# Side-chain swaps in a nanobody against a DjlA N-terminal domain protein

A helical glycine, its backbone unshielded by any side chain, marked the nanobody's site on the co-chaperone DjlA N-terminal domain-containing protein from Bacteroidales. All structures and binding outcomes here were computed, and none came from an assay.

Target sequence: MDFLEQFVTLTVATVKADREMSQKEIDTIVLLAEGLKLDTETVAKAIKTKMYQHDSAEAIARSVAAENKLVIMQACILVALADNKLKMQEVEFLNKINAALGLPQAAFVLAIASVCQNNPQIEIEGNVTNSDKKD

Starting nanobody: QVQLQESGGGLVQPGGSLRLSCAASGTGSLSIFVGWYRQAPGKERELVASIFLLGDTLYAESVEGRFTISRDNVKNTLYLQMNSLKPEDTAMYYCRDFYTGSWGQGTQVTVSS

The predicted pose of the binder on its target:
């Protein structure tokens, strides 16, 4: 499995982690692919294929070459935050992927903190919601 | 909203060097993934180099070994060190945020004898 396929598989798996696919997340995958010098038409076709495949994301993450591990982790974080929301299902998934990549948790925390600092509009969604408290 | 502003372009002889800067300002800072594009007259914009917050870089083949991308996260500034410049490097150079898709306004680099 080459880097393009690993990139698409893992970023699409991130989109699928919250069971809600958004066009913003898909558009972000394509924008990141452009910055990575990947052929964006090939990436767009691969997204469609990977949306309906059931790959082991953790097994694929373990096979990522050392020089690509940080790229993959940071790309998945940006995809997860594409709609300005950080959902607990996505955080749990990203943490598993970071561990499968063999990356220290500090790298994961630093990357998330950087995106949140740059984008104060990002809403963090968890188990406790304010909807039950407002009337 | 992050605003991107390039500087450091100019006229230089073949074989010369320039250092481009892209400052992030407003309410934002440099994104996790940023890069440089260039657009020569009559051509499409092309990716020159890109860099992640956590260190990884990519270069177009035409500039590999001659250009170095770097970032200073304290100053919120992206750099492109351009060495051994050639006439084909003549272009408007733009920085880009690969999270928001935002572009800077561009800085002109002209390499001529």
């Amino acid at each position: 499995m080459d880097f393009l396929e690993q990139f698409v598989t893992l970023t699409v798996a991130t989109v699928k982690a919250d069971r809600e696919m958004s066009q913003k997340e898909i558009d972000t995958i394509v924008l990141l692919a452009e910055g990575l010098k990947l052929d964006t038409e090939t990436v767009a076709k691969a997204i469609k294929t990977k949306m309906y495949q059931h790959d082991s994301a953790e097994a694929i993450a373990r096979s990522v070459a050392a020089e690509n591990k940080l790229v993959i982790m940071q790309a998945c974080i940006l995809v997860a935050l594409a709609d300005n929301k950080l959902k607990m299902q996505e955080v749990e998934f990203l943490n598993k992927i970071n561990a499968a990549l063999g990356l220290p948790q500090a790298a994961f925390v630093l990357a998330i903190a950087s995106v949140c600092q740059n984008n104060p509009q990002i809403e963090i969604e968890g188990n406790v919601t304010n909807s039950d408290k407002k009337d | 909203q992050v605003q991107l502003q390039e500087s450091g372009g100019g006229l230089v002889q073949p074989g010369g060097s320039l250092r481009l800067s892209c400052a992030a300002s407003g309410t934002g800072s440099l994104s996790i993934f940023v890069g440089w594009y260039r657009q020569a007259p009559g051509k499409e914009r092309e990716l020159v180099a890109s860099i992640f917050l956590l260190g990884d870089t990519l270069y177009a083949e035409s500039v590999e070994g001659r250009f170095t991308i770097s970032r200073d996260n304290v100053k919120n500034t992206l750099y492109l060190q351009m060495n051994s410049l050639k006439p084909e490097d003549t272009a408007m150079y733009y920085c880009r945020d690969f999270y928001t898709g935002s572009w800077g306004q561009g800085t002109q680099v002209t390499v001529s004898s």

Residues were numbered sequentially along each chain, without an antibody numbering scheme. Each candidate was compared with the parent sequence, the best design up to that point.

## Y99F

In CDR3, Y99 touched target L78, L81, V115 and N119 and hydrogen-bonded to the L81 backbone. Y99F was predicted to bind more tightly and became the parent sequence. F99 lay against L78, L81 and A82, while binder L54 lost target L70. This largely nonpolar patch probably suited a ring without a hydroxyl.

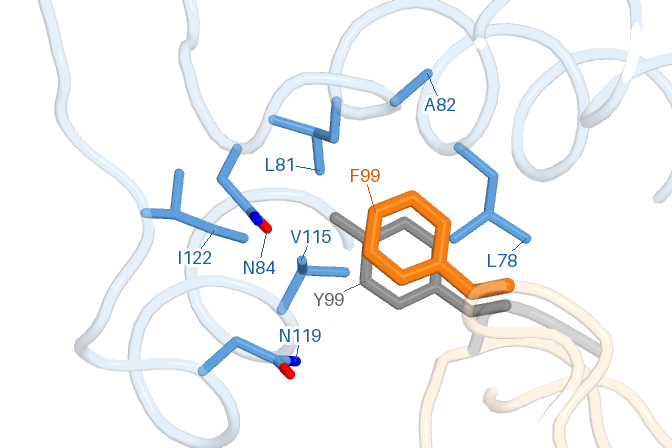
Y99F near target L78, L81 and A82, with the old side chain gray, the new one orange and target residues blue. In every panel, a dashed line is a polar contact in that particular model; the text follows the consensus of the predictions, so the two can differ.

## F98Y and F99Y

These swaps added hydroxyls to F98, which covered target L31 and G35, and F99, beside L78, L81 and A82. The pair was modelled as affinity-reducing and dropped. Y98 kept the same partners, and Y99 hydrogen-bonded to target N84 and the L81 backbone. Those bonds may not have repaid the cost of stripping water from the hydroxyls.

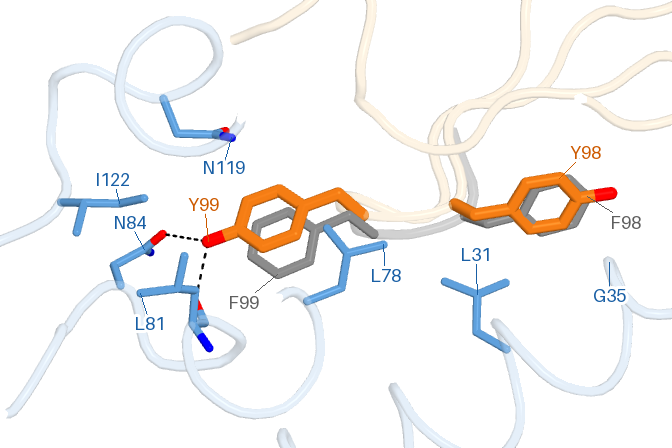
F98Y and F99Y with target L31, G35, L78, L81 and N84.

## I32V

I32V shortened a CDR1 side chain resting on target Q74, L78 and V115. Predicted affinity rose, and the swap was kept. Valine reached the same residues, so contacts did not explain the gain, though it may have fitted with less crowding.

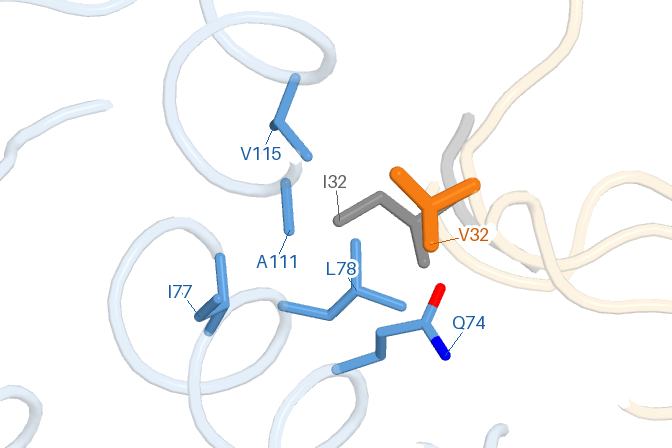
I32V beside target Q74, L78 and V115.

## V32W

Tryptophan replaced the valine facing target Q74, L78 and V115. Binding was expected to be far looser, and valine stayed. W32 added target I77 and A111 and a hydrogen bond to Q74, but its bulk plausibly strained the fit. More contacts did not mean a better design.

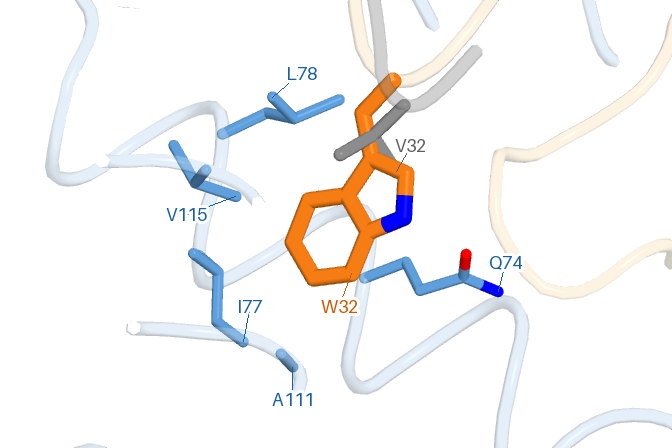
V32W among target Q74, I77, L78, A111 and V115.

## D56E

D56E lengthened a CDR2 acid that touched target V71. The swap was computed to be roughly affinity-neutral and was not adopted. E56 also reached target L70 and hydrogen-bonded to Q74, gains perhaps offset by the cost of ordering a more flexible side chain.

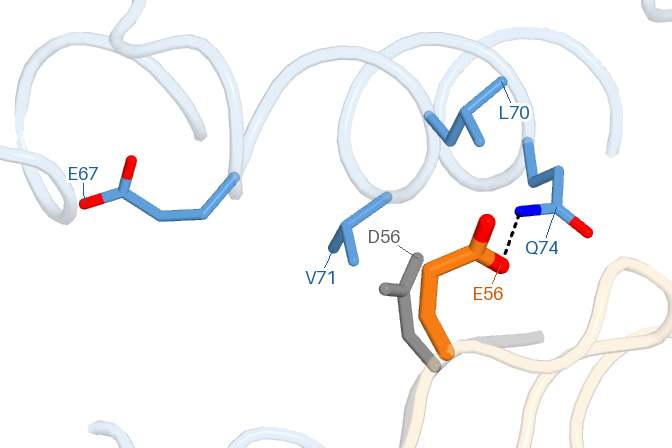
D56E near target L70, V71 and Q74.

## L54F and F99L

This candidate altered CDR2's L54, which contacted target Q74 and L110, and F99, which met L78, L81, A82 and N119. Predicted affinity fell sharply, and neither swap was kept. F54 spread onto target L70, A107 and A111, and the backbone bond to Q74 passed to binder L53. Binder V32 gained target S114, but L99 retained only L78. Losing the ring at 99 may have outweighed the gains, although neither swap was tested alone.

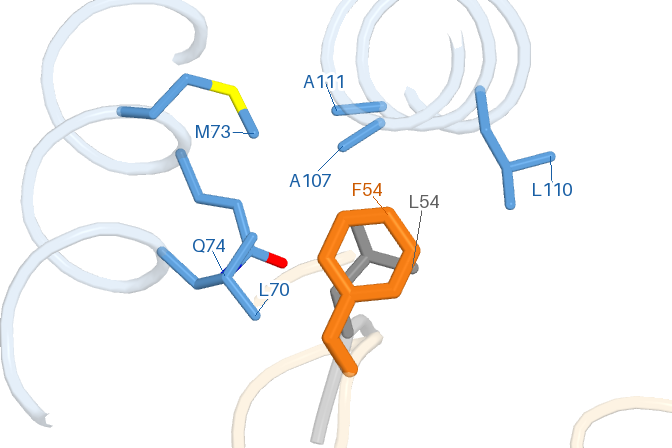
L54F against target L70, Q74, A107, L110 and A111.

## S50K

Lysine replaced S50, a CDR2 residue hydrogen-bonded to the backbone of target G35. The candidate was predicted to bind far more loosely and was discarded. It could not be placed reliably. A long, charged chain probably lacked room where serine had approached the backbone.

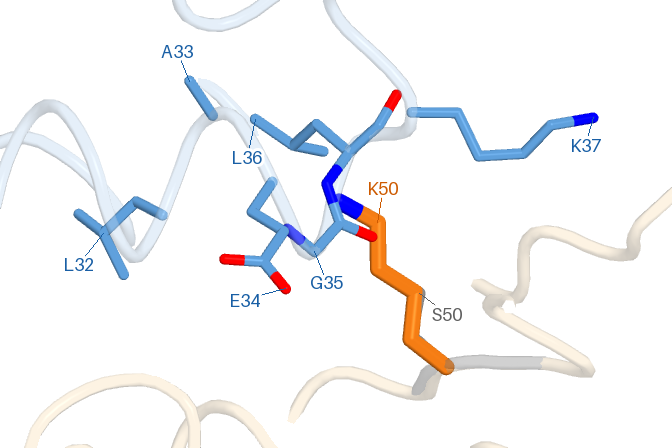
S50K laid onto the earlier design's pose, near target E34, G35 and L36.

## G101F

G101F put a ring on a CDR3 glycine that only grazed target L31. It was modelled as strongly affinity-reducing, so glycine remained. The resulting geometry was uncertain, but crowding or lost backbone freedom could have disturbed the loop.

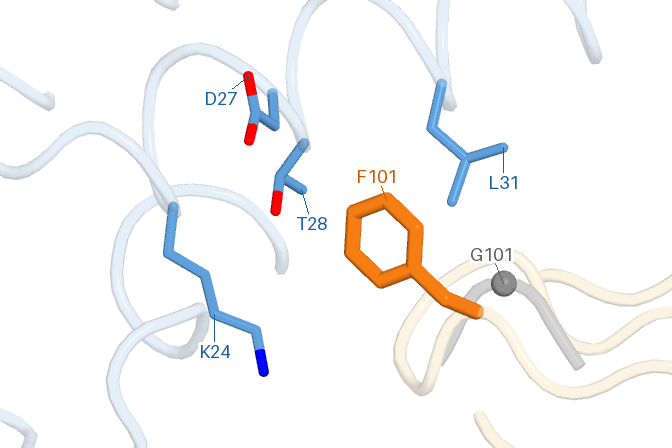
G101F near target D27, T28 and L31.

## R96V

R96V removed the CDR3 arginine that formed a salt bridge with target E34. Computed affinity fell steeply, and the swap was rejected. Valine made no lasting target contact, although binder L53 gained target S114. The lost charge pair was the likely cause.

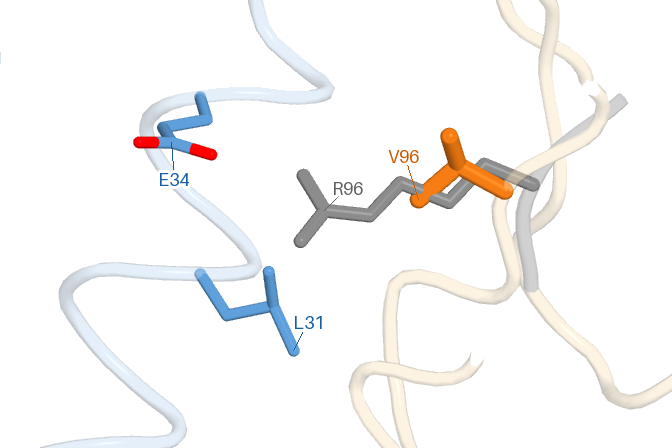
R96V with target L31 and E34.

## S29R

Arginine replaced S29, which leaned on target N118 from CDR1. Binding was expected to be looser, and serine was retained. R29 still touched N118, so the contacts left the decline unexplained.

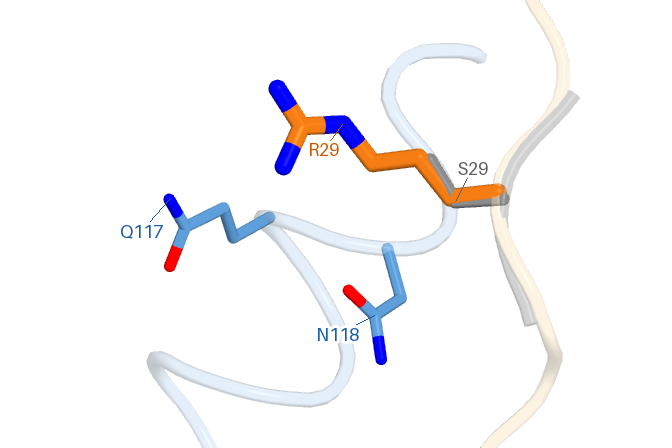
S29R beside target Q117 and N118.

## F98H

F98H changed the ring covering target L31 and G35. The prediction classed it as strongly affinity-reducing, and it was dropped. H98 kept only G35, and binder framework residue Y37 lost its hydrogen bond to target E34. The smaller, more polar ring apparently covered this helix face poorly.

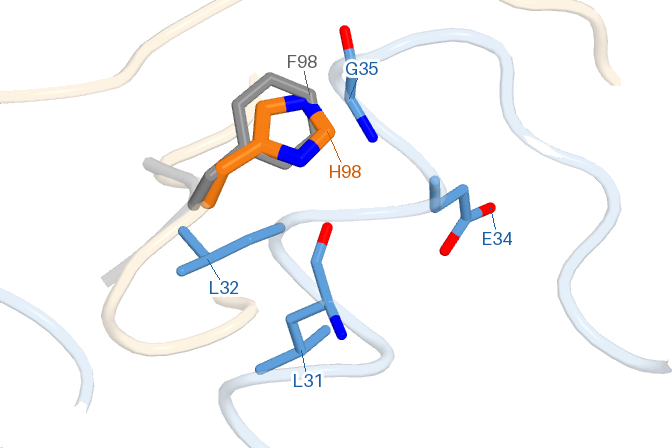
F98H over target L31, E34 and G35.

## F33M and F52Y

These swaps altered CDR1's F33, on target L32, G35 and L36, and CDR2's F52, on L36, V71 and Q74. Predicted affinity fell far below that of the parent sequence, which stood. No dependable arrangement emerged. Either a flexible methionine or an added hydroxyl might have disrupted packing around L36.

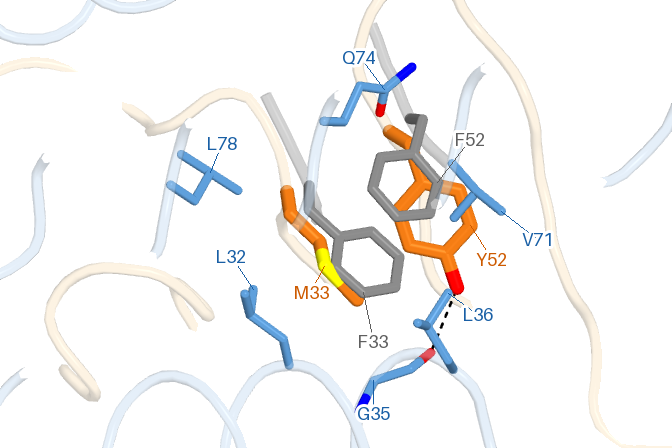
F33M and F52Y with target L32, G35, L36, V71 and Q74.

## G28S and L58I

This candidate changed G28 in CDR1, which had no stable target contact, and L58 in CDR2, which touched target L36. It was predicted to bind more tightly and became the parent sequence. S28 met target N118, while I58 reached K37 as well as L36. Either added contact could have helped, and their effects were not separated.

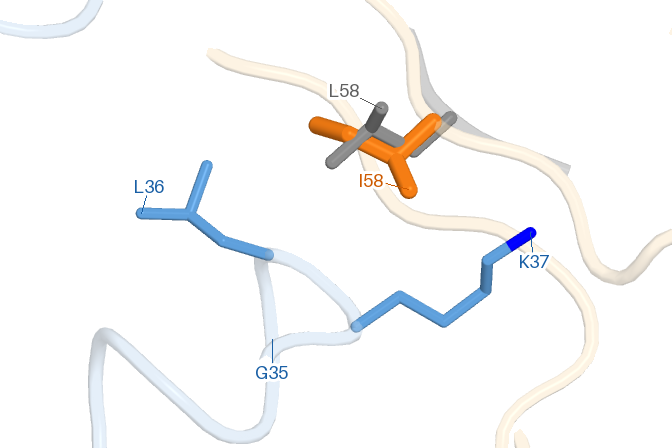
L58I beside target G35, L36 and K37.

## F98W

F98W enlarged the ring lying on target L31 and G35. It was computed to be strongly affinity-reducing and was set aside. Its placement was unreliable, but the indole may have been too large for so close an approach to the helix.

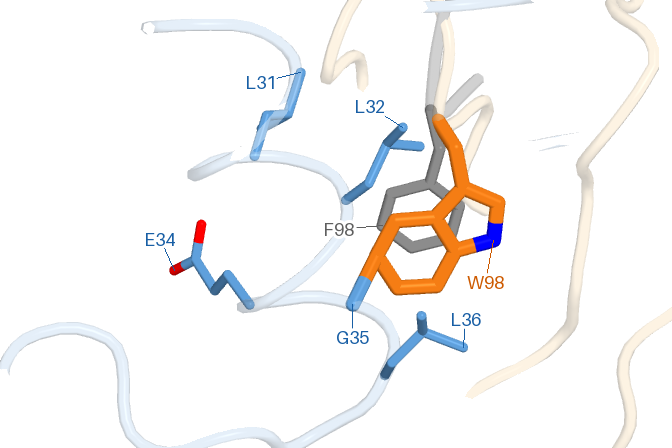
F98W near target L31, L32 and G35.

## S31I and F98Y

These swaps replaced CDR1's S31, which brushed target N118, and F98, over L31 and G35. Modelled affinity dropped greatly, and both were discarded. New contacts could not be assigned with confidence. F98Y had now appeared in two unfavorable pairs, suggesting a poorly tolerated hydroxyl without isolating its effect.

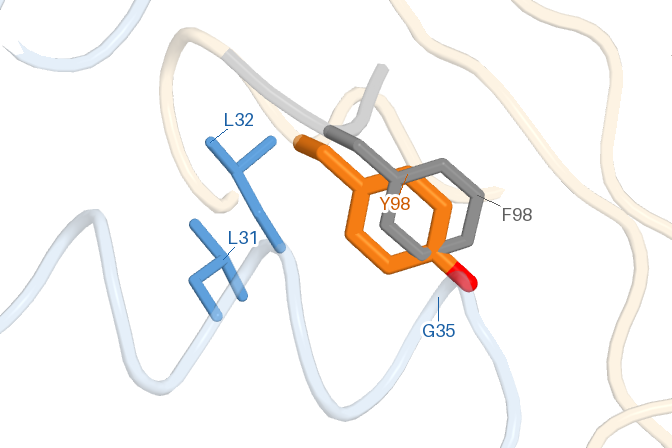
F98Y with target L31, L32 and G35.

## F33I and F99I

Isoleucines replaced F33, against target L32, G35 and L36, and F99, against L78, L81, A82, V115 and N119. Far looser binding was predicted, and both rings stayed. The complex was poorly defined. Hydrophobicity alone seemed insufficient at one or both positions.

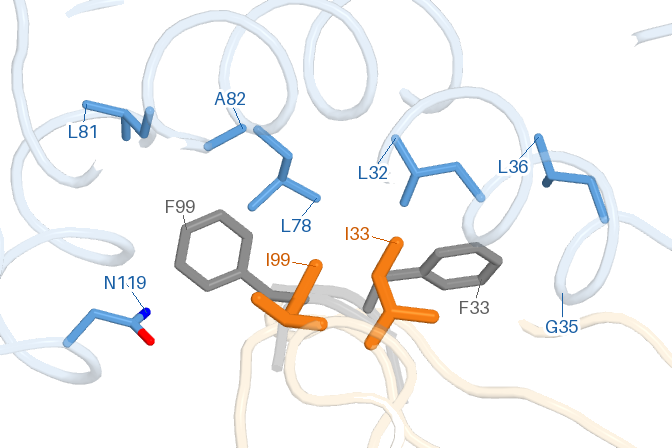
F33I and F99I among target L32, G35, L36, L78 and L81.

## L30N

Asparagine replaced CDR1's L30, whose backbone hydrogen-bonded to target N118. The swap was modelled as strongly affinity-reducing and was not kept. N30 touched and hydrogen-bonded to N118, and binder D56 gained a bond to target Q74. However, binder S29 lost its bonds to N118 and V32 lost contact with Q74, suggesting an unfavorable shift of CDR1.

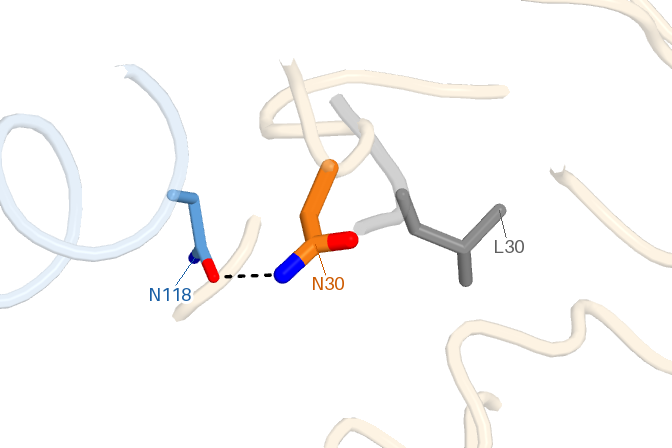
L30N beside target N118, with the old binder laid onto the new pose.

## G28S, I32V, L58I and Y99F together

The best design carried these four swaps and was predicted to bind far better than the starting nanobody, through a confidently modelled interface.

Final sequence: QVQLQESGGGLVQPGGSLRLSCAASGTSSLSVFVGWYRQAPGKERELVASIFLLGDTIYAESVEGRFTISRDNVKNTLYLQMNSLKPEDTAMYYCRDFFTGSWGQGTQVTVSS

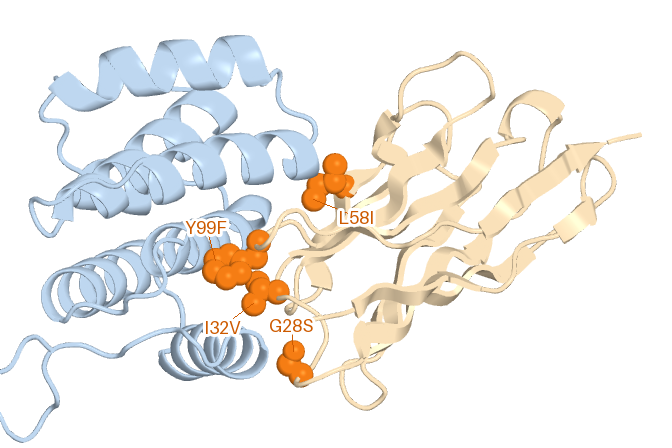
The final complex, with the target pale blue, the binder pale orange and side chains differing from the start as orange spheres.

The predictions favored a binder with phenylalanines at 33, 52 and 98 around target L31, G35 and L36, and another at 99 against L78, L81 and A82. They favored compact side chains where space appeared limited: valine at 32, and serine at 50 to bond with the G35 backbone. Target E34 was best met by arginine at 96, supported by binder Y37. At the edges, the preferred design placed S28, S29 and L30 along target N118, and I58 against L36 and K37.

The predictions argued against bulk at binder positions 32, 50 and 101, arginine at 29, asparagine at 30 and loss of the salt bridge. Every candidate that replaced an interface phenylalanine also fared worse, although positions 33 and 52 were changed only in pairs.